# Editing a nanobody against an MmcQ-like protein

The target was an MmcQ-like protein from Burkholderiaceae.

Target sequence: MVQKNDVVDDWRAFCLSMPAAIEDMPFGPEVLVYKVAGKVFALLAWQDEPPRMNLKCEPNLALSLRQEYPSVTGGYHMNKKHWNTVQLDGVIDEETIQDWVRASYDLVYLSLPKKIQQQMLSMTYEV

Starting nanobody, numbered sequentially rather than by an antibody scheme: DVQLVESGGGLVQPGGSLRLSCAASESIFRFNLIAWYRQGPGEQRELVAVIFSSRNTIYADSVKGRFTISRDNAKNMVYLLMSNLRPEDTAVYYCNRAGEDPWGQGTQVTVSS

Folding the sequences together gives this model.
């Protein structure tokens, strides 16, 4: 049986798996904020029922997702043009939400100065 | 930097088909999503289709059942197969990484009525 804490822990781990991602609590422990190079790409309100995640999204796609998925709404306490809120209620499958997390990360990463993007590539892919 | 170059447009009769191509100048493994947009005369650019690296897809209602987006990561290509074309599909078609500047030149599709 999947419990709320397992769902939250899984999404924390997934967000942290993004290259150079960090977790922060700038508004206290109720909301987990995921950043790359100081810029937010995901917020996780883990105490909500169900938990919810705010993700950055291209404005046209954001509107399309809200039309297709009842569990997707305009970004709660965020710019609704660029942010969606996703209910983590099990209705939308995990792989689909993972696509959206990756897309949010990519938008934020691509918004970084090119020097920073290139620094991150050399640091992230050095093995 | 990565460039996305559109091709494959042309003049076609209603009911016809075209396949548009989007060629990337570098590997697209970091492109989680690539999308086709279109802009008709005097209109705002609108989303047509999205493909994710998972190969999940999303389509605008106006093209569902008629258009198919696909990707070939080995060739750094994304395609838009357009079937049963209508005059209202006339537009310049663009591929892009989620609306990121700069945009390419696009490829003109004209469906004569």
């Amino acid at each position: 049986m999947v419990q709320k804490n397992d769902v939250v822990d899984d999404w924390r781990a997934f967000c942290l798996s993004m290259p150079a991602a960090i977790e922060d609590m700038p508004f206290g422990p109720e909301v987990l904020v995921y950043k790359v190079a100081g810029k937010v790409f995901a917020l996780l309100a883990w105490q909500d029922e169900p938990p919810r995640m705010n993700l950055k999204c291209e404005p046209n796609l954001a509107l399309s997702l809200r039309q297709e998925y009842p569990s997707v709404t305009g970004g709660y306490h965020m710019n609704k043009k660029h942010w969606n809120t996703v209910q983590l209620d099990g209705v939308i499958d995990e792989e689909t939400i993972q696509d959206w997390v990756r897309a949010s990360y990519d938008l934020v990463y691509l918004s970084l100065p090119k020097k920073i993007q290139q620094q991150m590539l050399s640091m992230t892919y050095e093995v | 930097d990565v460039q996305l170059v559109e091709s494959g447009g042309g003049l076609v009769q209603p009911g016809g088909s075209l396949r548009l191509s989007c060629a990337a100048s570098e590997s697209i493994f970091r492109f989680n999503l690539i999308a086709w947009y279109r802009q008709g005369p005097g209109e705002q650019r609108e989303l047509v289709a999205v493909i994710f690296s998972s190969r999940n897809t999303i389509y605008a209602d106006s093209v569902k059942g008629r258009f198919t987006i696909s990707r070939d990561n080995a060739k750094n290509m994304v395609y838009l197969l357009m079937s049963n074309l209508r005059p209202e599909d006339t537009a310049v078609y663009y591929c892009n990484r989620a609306g990121e500047d700069p945009w390419g030149q696009g490829t003109q599709v004209t469906v004569s009525s």

Every structure and binding effect described here was computed, not measured.

## Variant 1: V50F

The binder's Val50, in CDR2, only grazed target Leu61. Replacing it with phenylalanine gave a variant that scored far below the starting design. The ring rested against Leu61, but binder Tyr37 and Leu47 lost their packing against target Glu58 and Leu61, respectively. The added bulk probably crowded these framework neighbours.

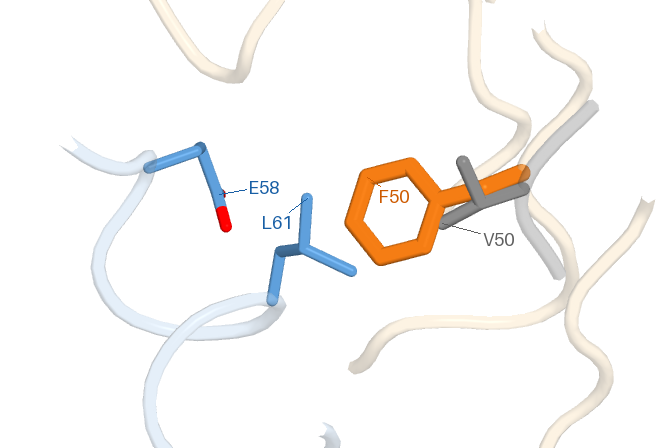
V50F beside target Glu58 and Leu61, with the old side chain gray, the new one orange and target residues blue. Each close-up shows one of several predicted models, with close polar atoms joined by dashes; a bond that most other predictions lack is treated as absent in the text.

## Variant 2: L33E

In CDR1, binder Leu33 lightly touched target Leu61 and Ala103. With glutamate there, the nanobody was predicted to bind far worse than the starting design. No reliable pose emerged, perhaps because a charge is costly to bury beside nonpolar side chains.

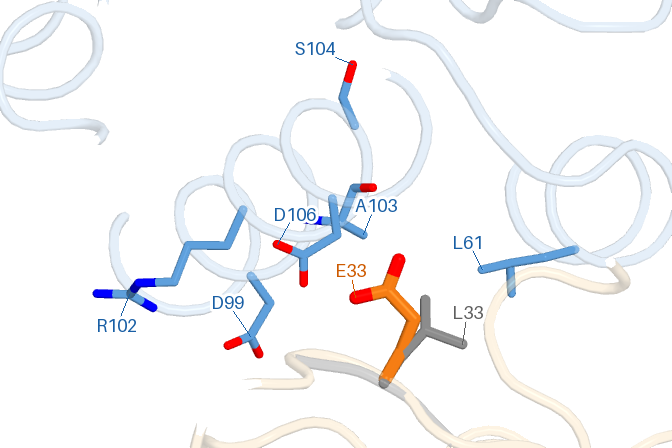
L33E overlaid on the starting pose, near target Leu61, Asp99, Ala103 and Asp106.

## Variant 3: S54F

Phenylalanine replaced binder Ser54, a CDR2 residue that lay against target Glu95 and hydrogen-bonded to Asp99. The variant greatly underperformed the starting design in silico and could not be placed confidently. The ring lacked serine's hydroxyl and may also have been too large.

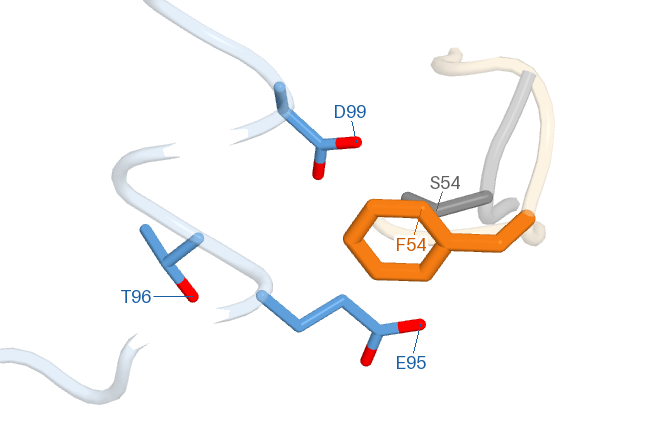
S54F overlaid on the starting pose, near target Glu95, Thr96 and Asp99.

## Variant 4: R97H

Binder Arg97, in CDR3, leaned on target Leu110 and was changed to histidine. The variant scored about level with the starting design, which remained the running best. Histidine only brushed Leu110, suggesting that close packing there contributed little.

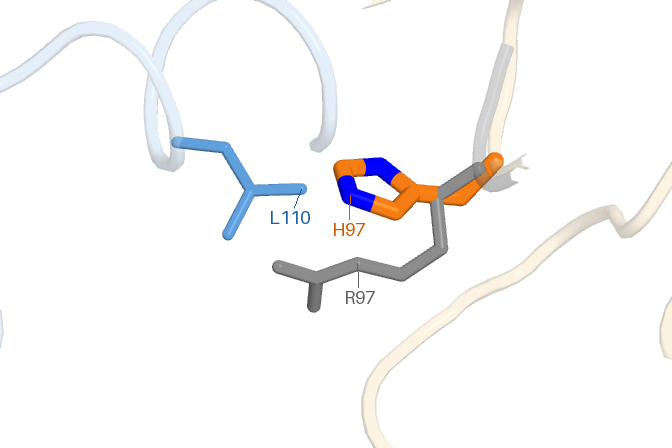
R97H beside target Leu110.

## Variant 5: F52K

Lysine took the place of binder Phe52, whose ring sat against target Asp99 and Trp100. This CDR2 variant was predicted to bind much more weakly than the running best, and its pose was uncertain. Lysine might have paired with Asp99, but apparently could not replace a flat aromatic surface.

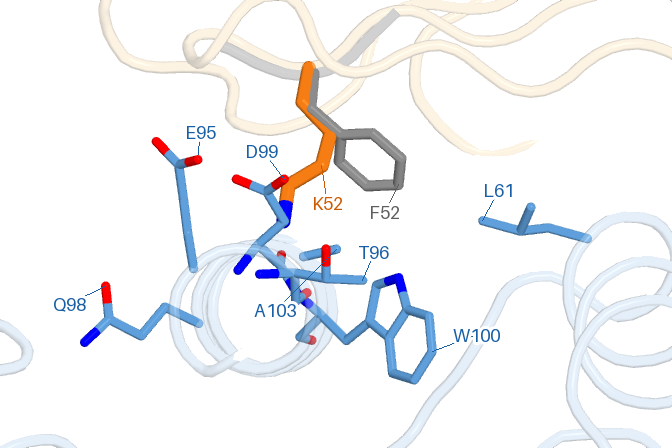
F52K overlaid on the starting pose, near target Leu61, Asp99 and Trp100.

## Variant 6: L33I and S54A

Binder Leu33, at the edge of target Leu61 and Ala103, became isoleucine, while Ser54, which contacted target Glu95 and Asp99, became alanine. The pair scored far below the running best and gave no dependable pose. Either the missing hydroxyl or isoleucine's different branching could have been responsible.

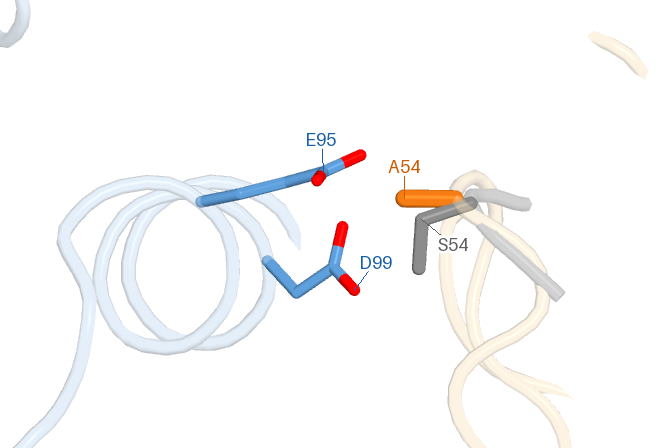
S54A beside target Glu95 and Asp99.

## Variant 7: N32Y

In CDR1, binder Asn32 touched target Arg102 and hydrogen-bonded to the backbone of Asp99, while its own backbone bonded to target Asp106. Substituting tyrosine made predicted binding far worse than for the running best. The complex could not be modelled confidently, plausibly because the ring had no room against the target helix.

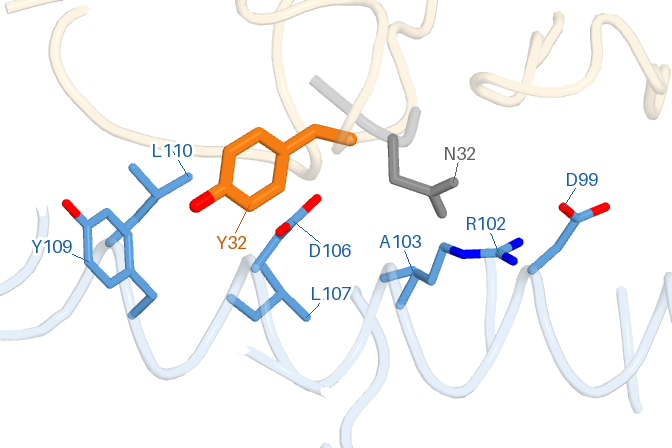
N32Y overlaid on the starting pose, near target Asp99, Arg102, Ala103 and Asp106.

## Variant 8: S54Y and R97E

Tyrosine replaced binder Ser54, beside target Glu95 and Asp99, and glutamate replaced binder Arg97, beside target Leu110. In silico, the variant underperformed the running best by a wide margin, with no trustworthy pose. Bulk at 54 or a negative charge facing an acidic surface could each explain this.

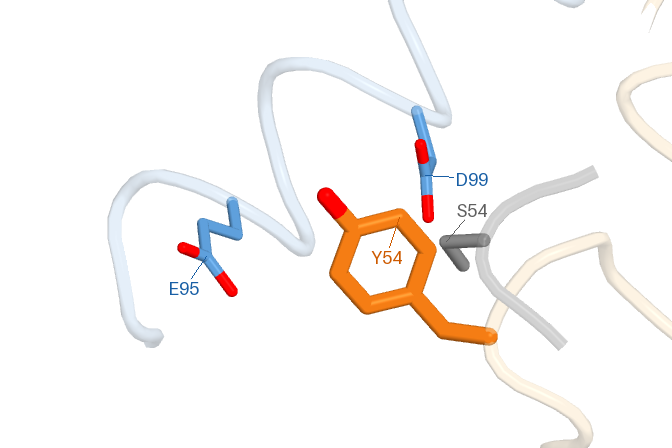
S54Y beside target Glu95 and Asp99.

## Variant 9: S54D

Binder Ser54, the hydrogen-bond partner of target Asp99, was changed to aspartate. This variant scored far below the running best, still the starting design. Its placement was unresolved, but repulsion from target Glu95 and Asp99 was a likely cause.

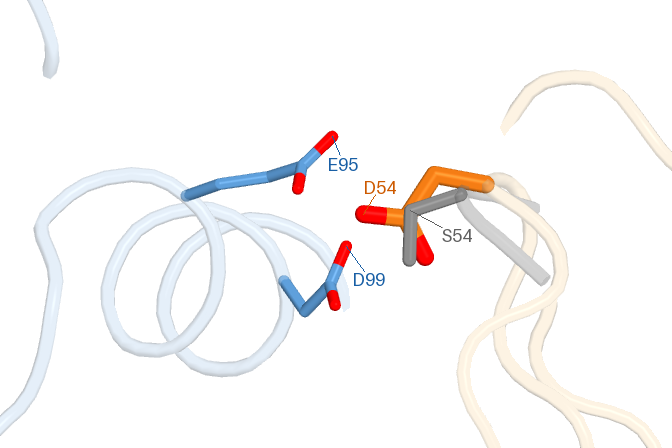
S54D overlaid on the starting pose, near target Glu95 and Asp99.

## Variant 10: F52Y and E100T

Binder Phe52, against target Asp99 and Trp100, became tyrosine, and binder Glu100, a CDR3 residue without a stable target contact, became threonine. The variant was predicted to bind better and became the running best.

Tyr52 kept the ring's packing and added a hydrogen bond to target Trp100, while Thr100 settled against target Leu110. Removing a negative charge near an acidic surface may also have helped, but this comparison could not apportion credit.

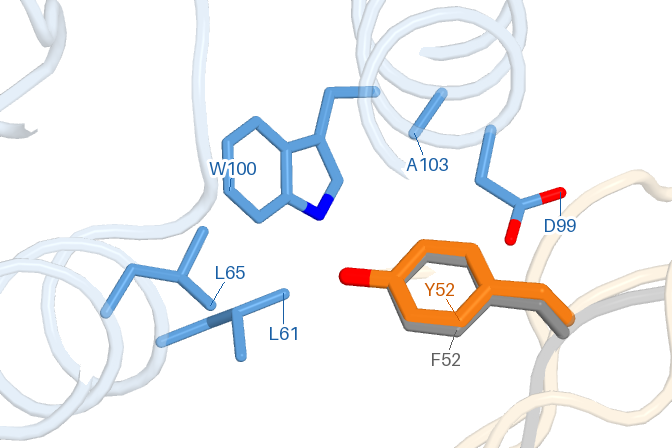
F52Y among target Leu61, Leu65, Asp99, Trp100 and Ala103.

## Variant 11: R30G

Binder Arg30, in CDR1, rested on target Tyr125 and was reduced to glycine. The variant outperformed the running best in silico, so the edit was carried forward. Gly30 only skimmed target Asp106, but binder Arg97 gained a salt bridge to that aspartate. A less bulky, more flexible loop may have let the interface adjust.

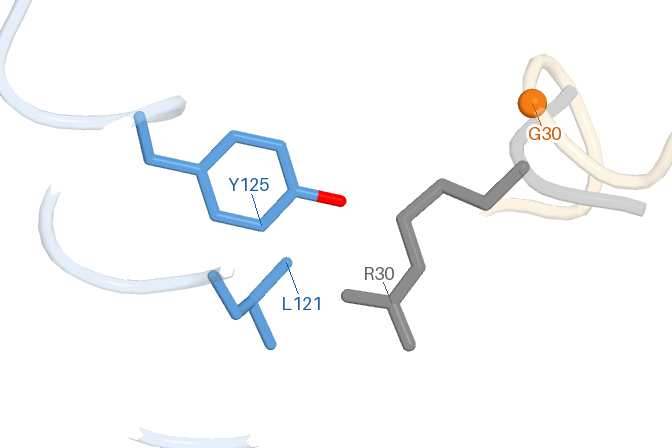
R30G beside target Leu121 and Tyr125.

## Variant 12: N32A

By now, binder Asn32 lay against target Arg102 and Asp106, hydrogen-bonding to Asp106 and the backbone of Arg102. With alanine in its place, the variant scored above the running best and succeeded it.

Ala32 gave up those bonds and nestled against target Arg102, Ala103 and Asp106, while binder Leu33 lost its packing on Ala103. A methyl group probably fitted the helix closely without the cost of stripping water from an amide.

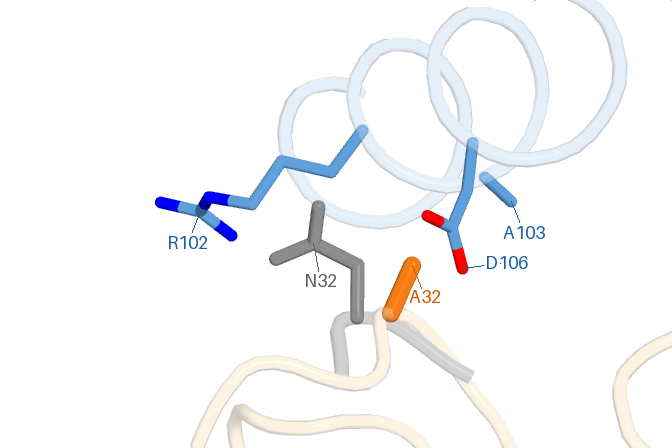
N32A beside target Arg102, Ala103 and Asp106.

## Variant 13: Y52F

Binder Tyr52, which contacted target Asp99 and hydrogen-bonded to Trp100, was returned to phenylalanine. Predicted binding was essentially unchanged, and the running best kept tyrosine. The ring still met both target residues without the bond. This hinted that E100T mattered more in variant 10, although it was never tried alone.

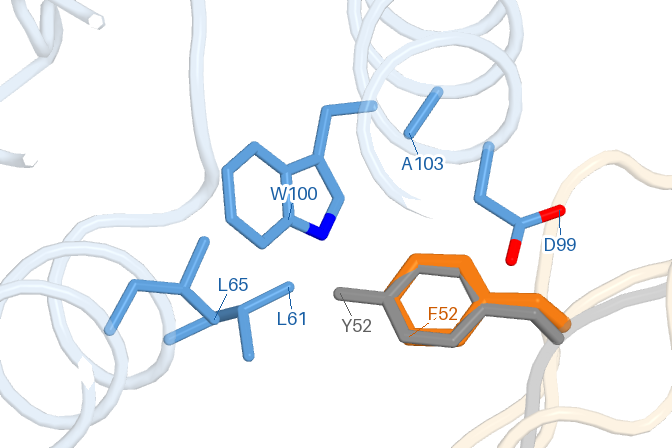
Y52F among target Leu61, Leu65, Asp99, Trp100 and Ala103.

## Variant 14: Y52K

The same binder Tyr52, seated against target Asp99 and Trp100, was changed to lysine. The result scored far below the running best and had no reliable pose. As in variant 5, losing the aromatic ring seemed the likeliest cause.

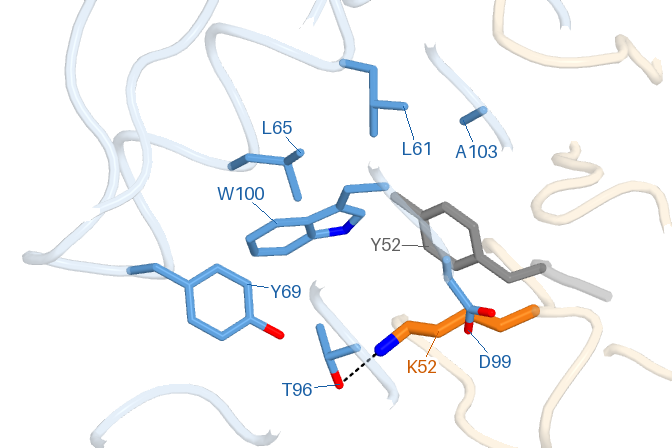
Y52K overlaid on the earlier design's pose, near target Leu65, Asp99 and Trp100.

## Variant 15: F29K and Y52F

Binder Phe29, a CDR1 residue with no lasting target contact, became lysine, and Tyr52, against target Asp99 and Trp100, became phenylalanine. The variant performed on a par with the running best in silico, and neither edit was kept. Lys29 found no steady partner, and Phe52 packed as in variant 13, so position 29 appeared to matter little.

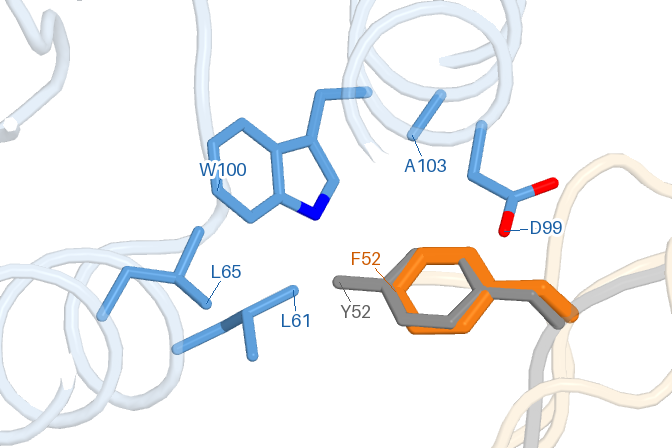
Y52F near target Leu61, Leu65, Asp99, Trp100 and Ala103.

## Variant 16: A32M

Methionine replaced binder Ala32, which sat against target Arg102, Ala103 and Asp106. The variant was predicted to bind more weakly than the running best and was dropped.

Met32 touched Arg102 and Asp106, bonding to the latter through its own backbone, and binder Leu33 regained target Ala103. However, binder Ser54 and Ile58 lost their packing on target Glu95 and Leu65, respectively. The longer side chain may have nudged CDR2 away.

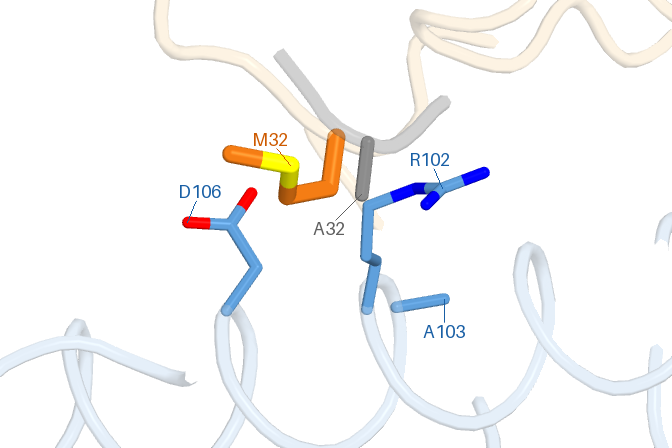
A32M beside target Arg102, Ala103 and Asp106.

## Variant 17: R97K

Binder Arg97, salt-bridged to target Asp106 and resting on Leu110, became lysine. This variant underperformed the running best in silico, so arginine stayed. Lys97 retained the Leu110 contact but lost the bridge, probably lacking arginine's reach and broad charged tip. Histidine may have been tolerated earlier because the bridge had not yet formed.

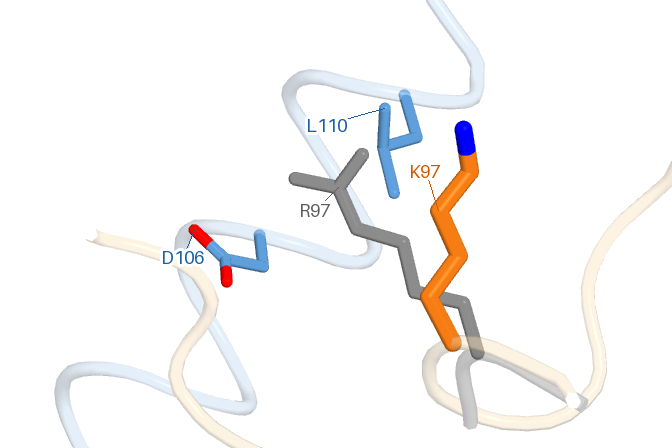
R97K beside target Asp106 and Leu110.

## The final design

Variant 12 was the overall best, carrying R30G, N32A, F52Y and E100T. It was predicted to bind far better than the starting design, with a confidently modelled interface.

Final sequence: DVQLVESGGGLVQPGGSLRLSCAASESIFGFALIAWYRQGPGEQRELVAVIYSSRNTIYADSVKGRFTISRDNAKNMVYLLMSNLRPEDTAVYYCNRAGTDPWGQGTQVTVSS

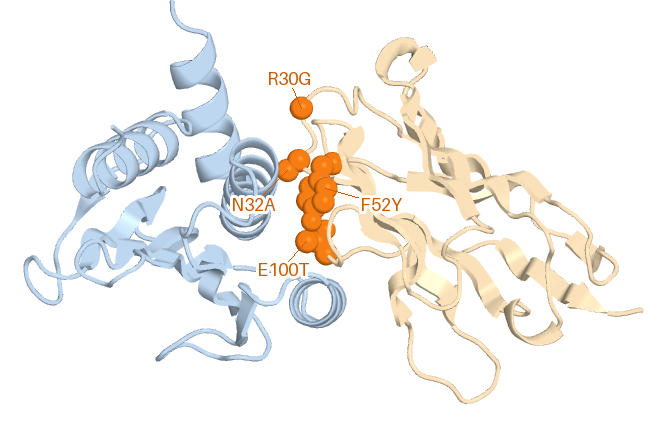
The whole final complex, with the target pale blue, the binder pale orange and side chains that differ from the start as orange spheres.

## What this target wants from a binder

Against this largely helical, acidic site, the predictions favored an aromatic ring at binder position 52, facing target Asp99 and Trp100, with phenylalanine and tyrosine about equal. They preferred a small alanine at 32, close to target Ala103, and serine at 54, which joined binder Asn56 in hydrogen-bonding to target Asp99. Glycine at 30 was favored, as was arginine at 97 once it reached target Asp106. Threonine at 100 may have contributed by packing against target Leu110.

The modelled interface also included binder residues that were never edited, so their importance went untested. Tyr37 bonded to target Glu58, while Leu47, Ile58 and Ala98 covered target Leu61, Leu65 and Leu107, respectively. Binder Asp1 and Lys64 formed salt bridges with target Lys114 and Glu68.

The predictions disfavored bulky side chains at binder positions 32, 50 and 54, negative charges at 33 and 54, and lysine in place of either the ring at 52 or the bridging arginine at 97.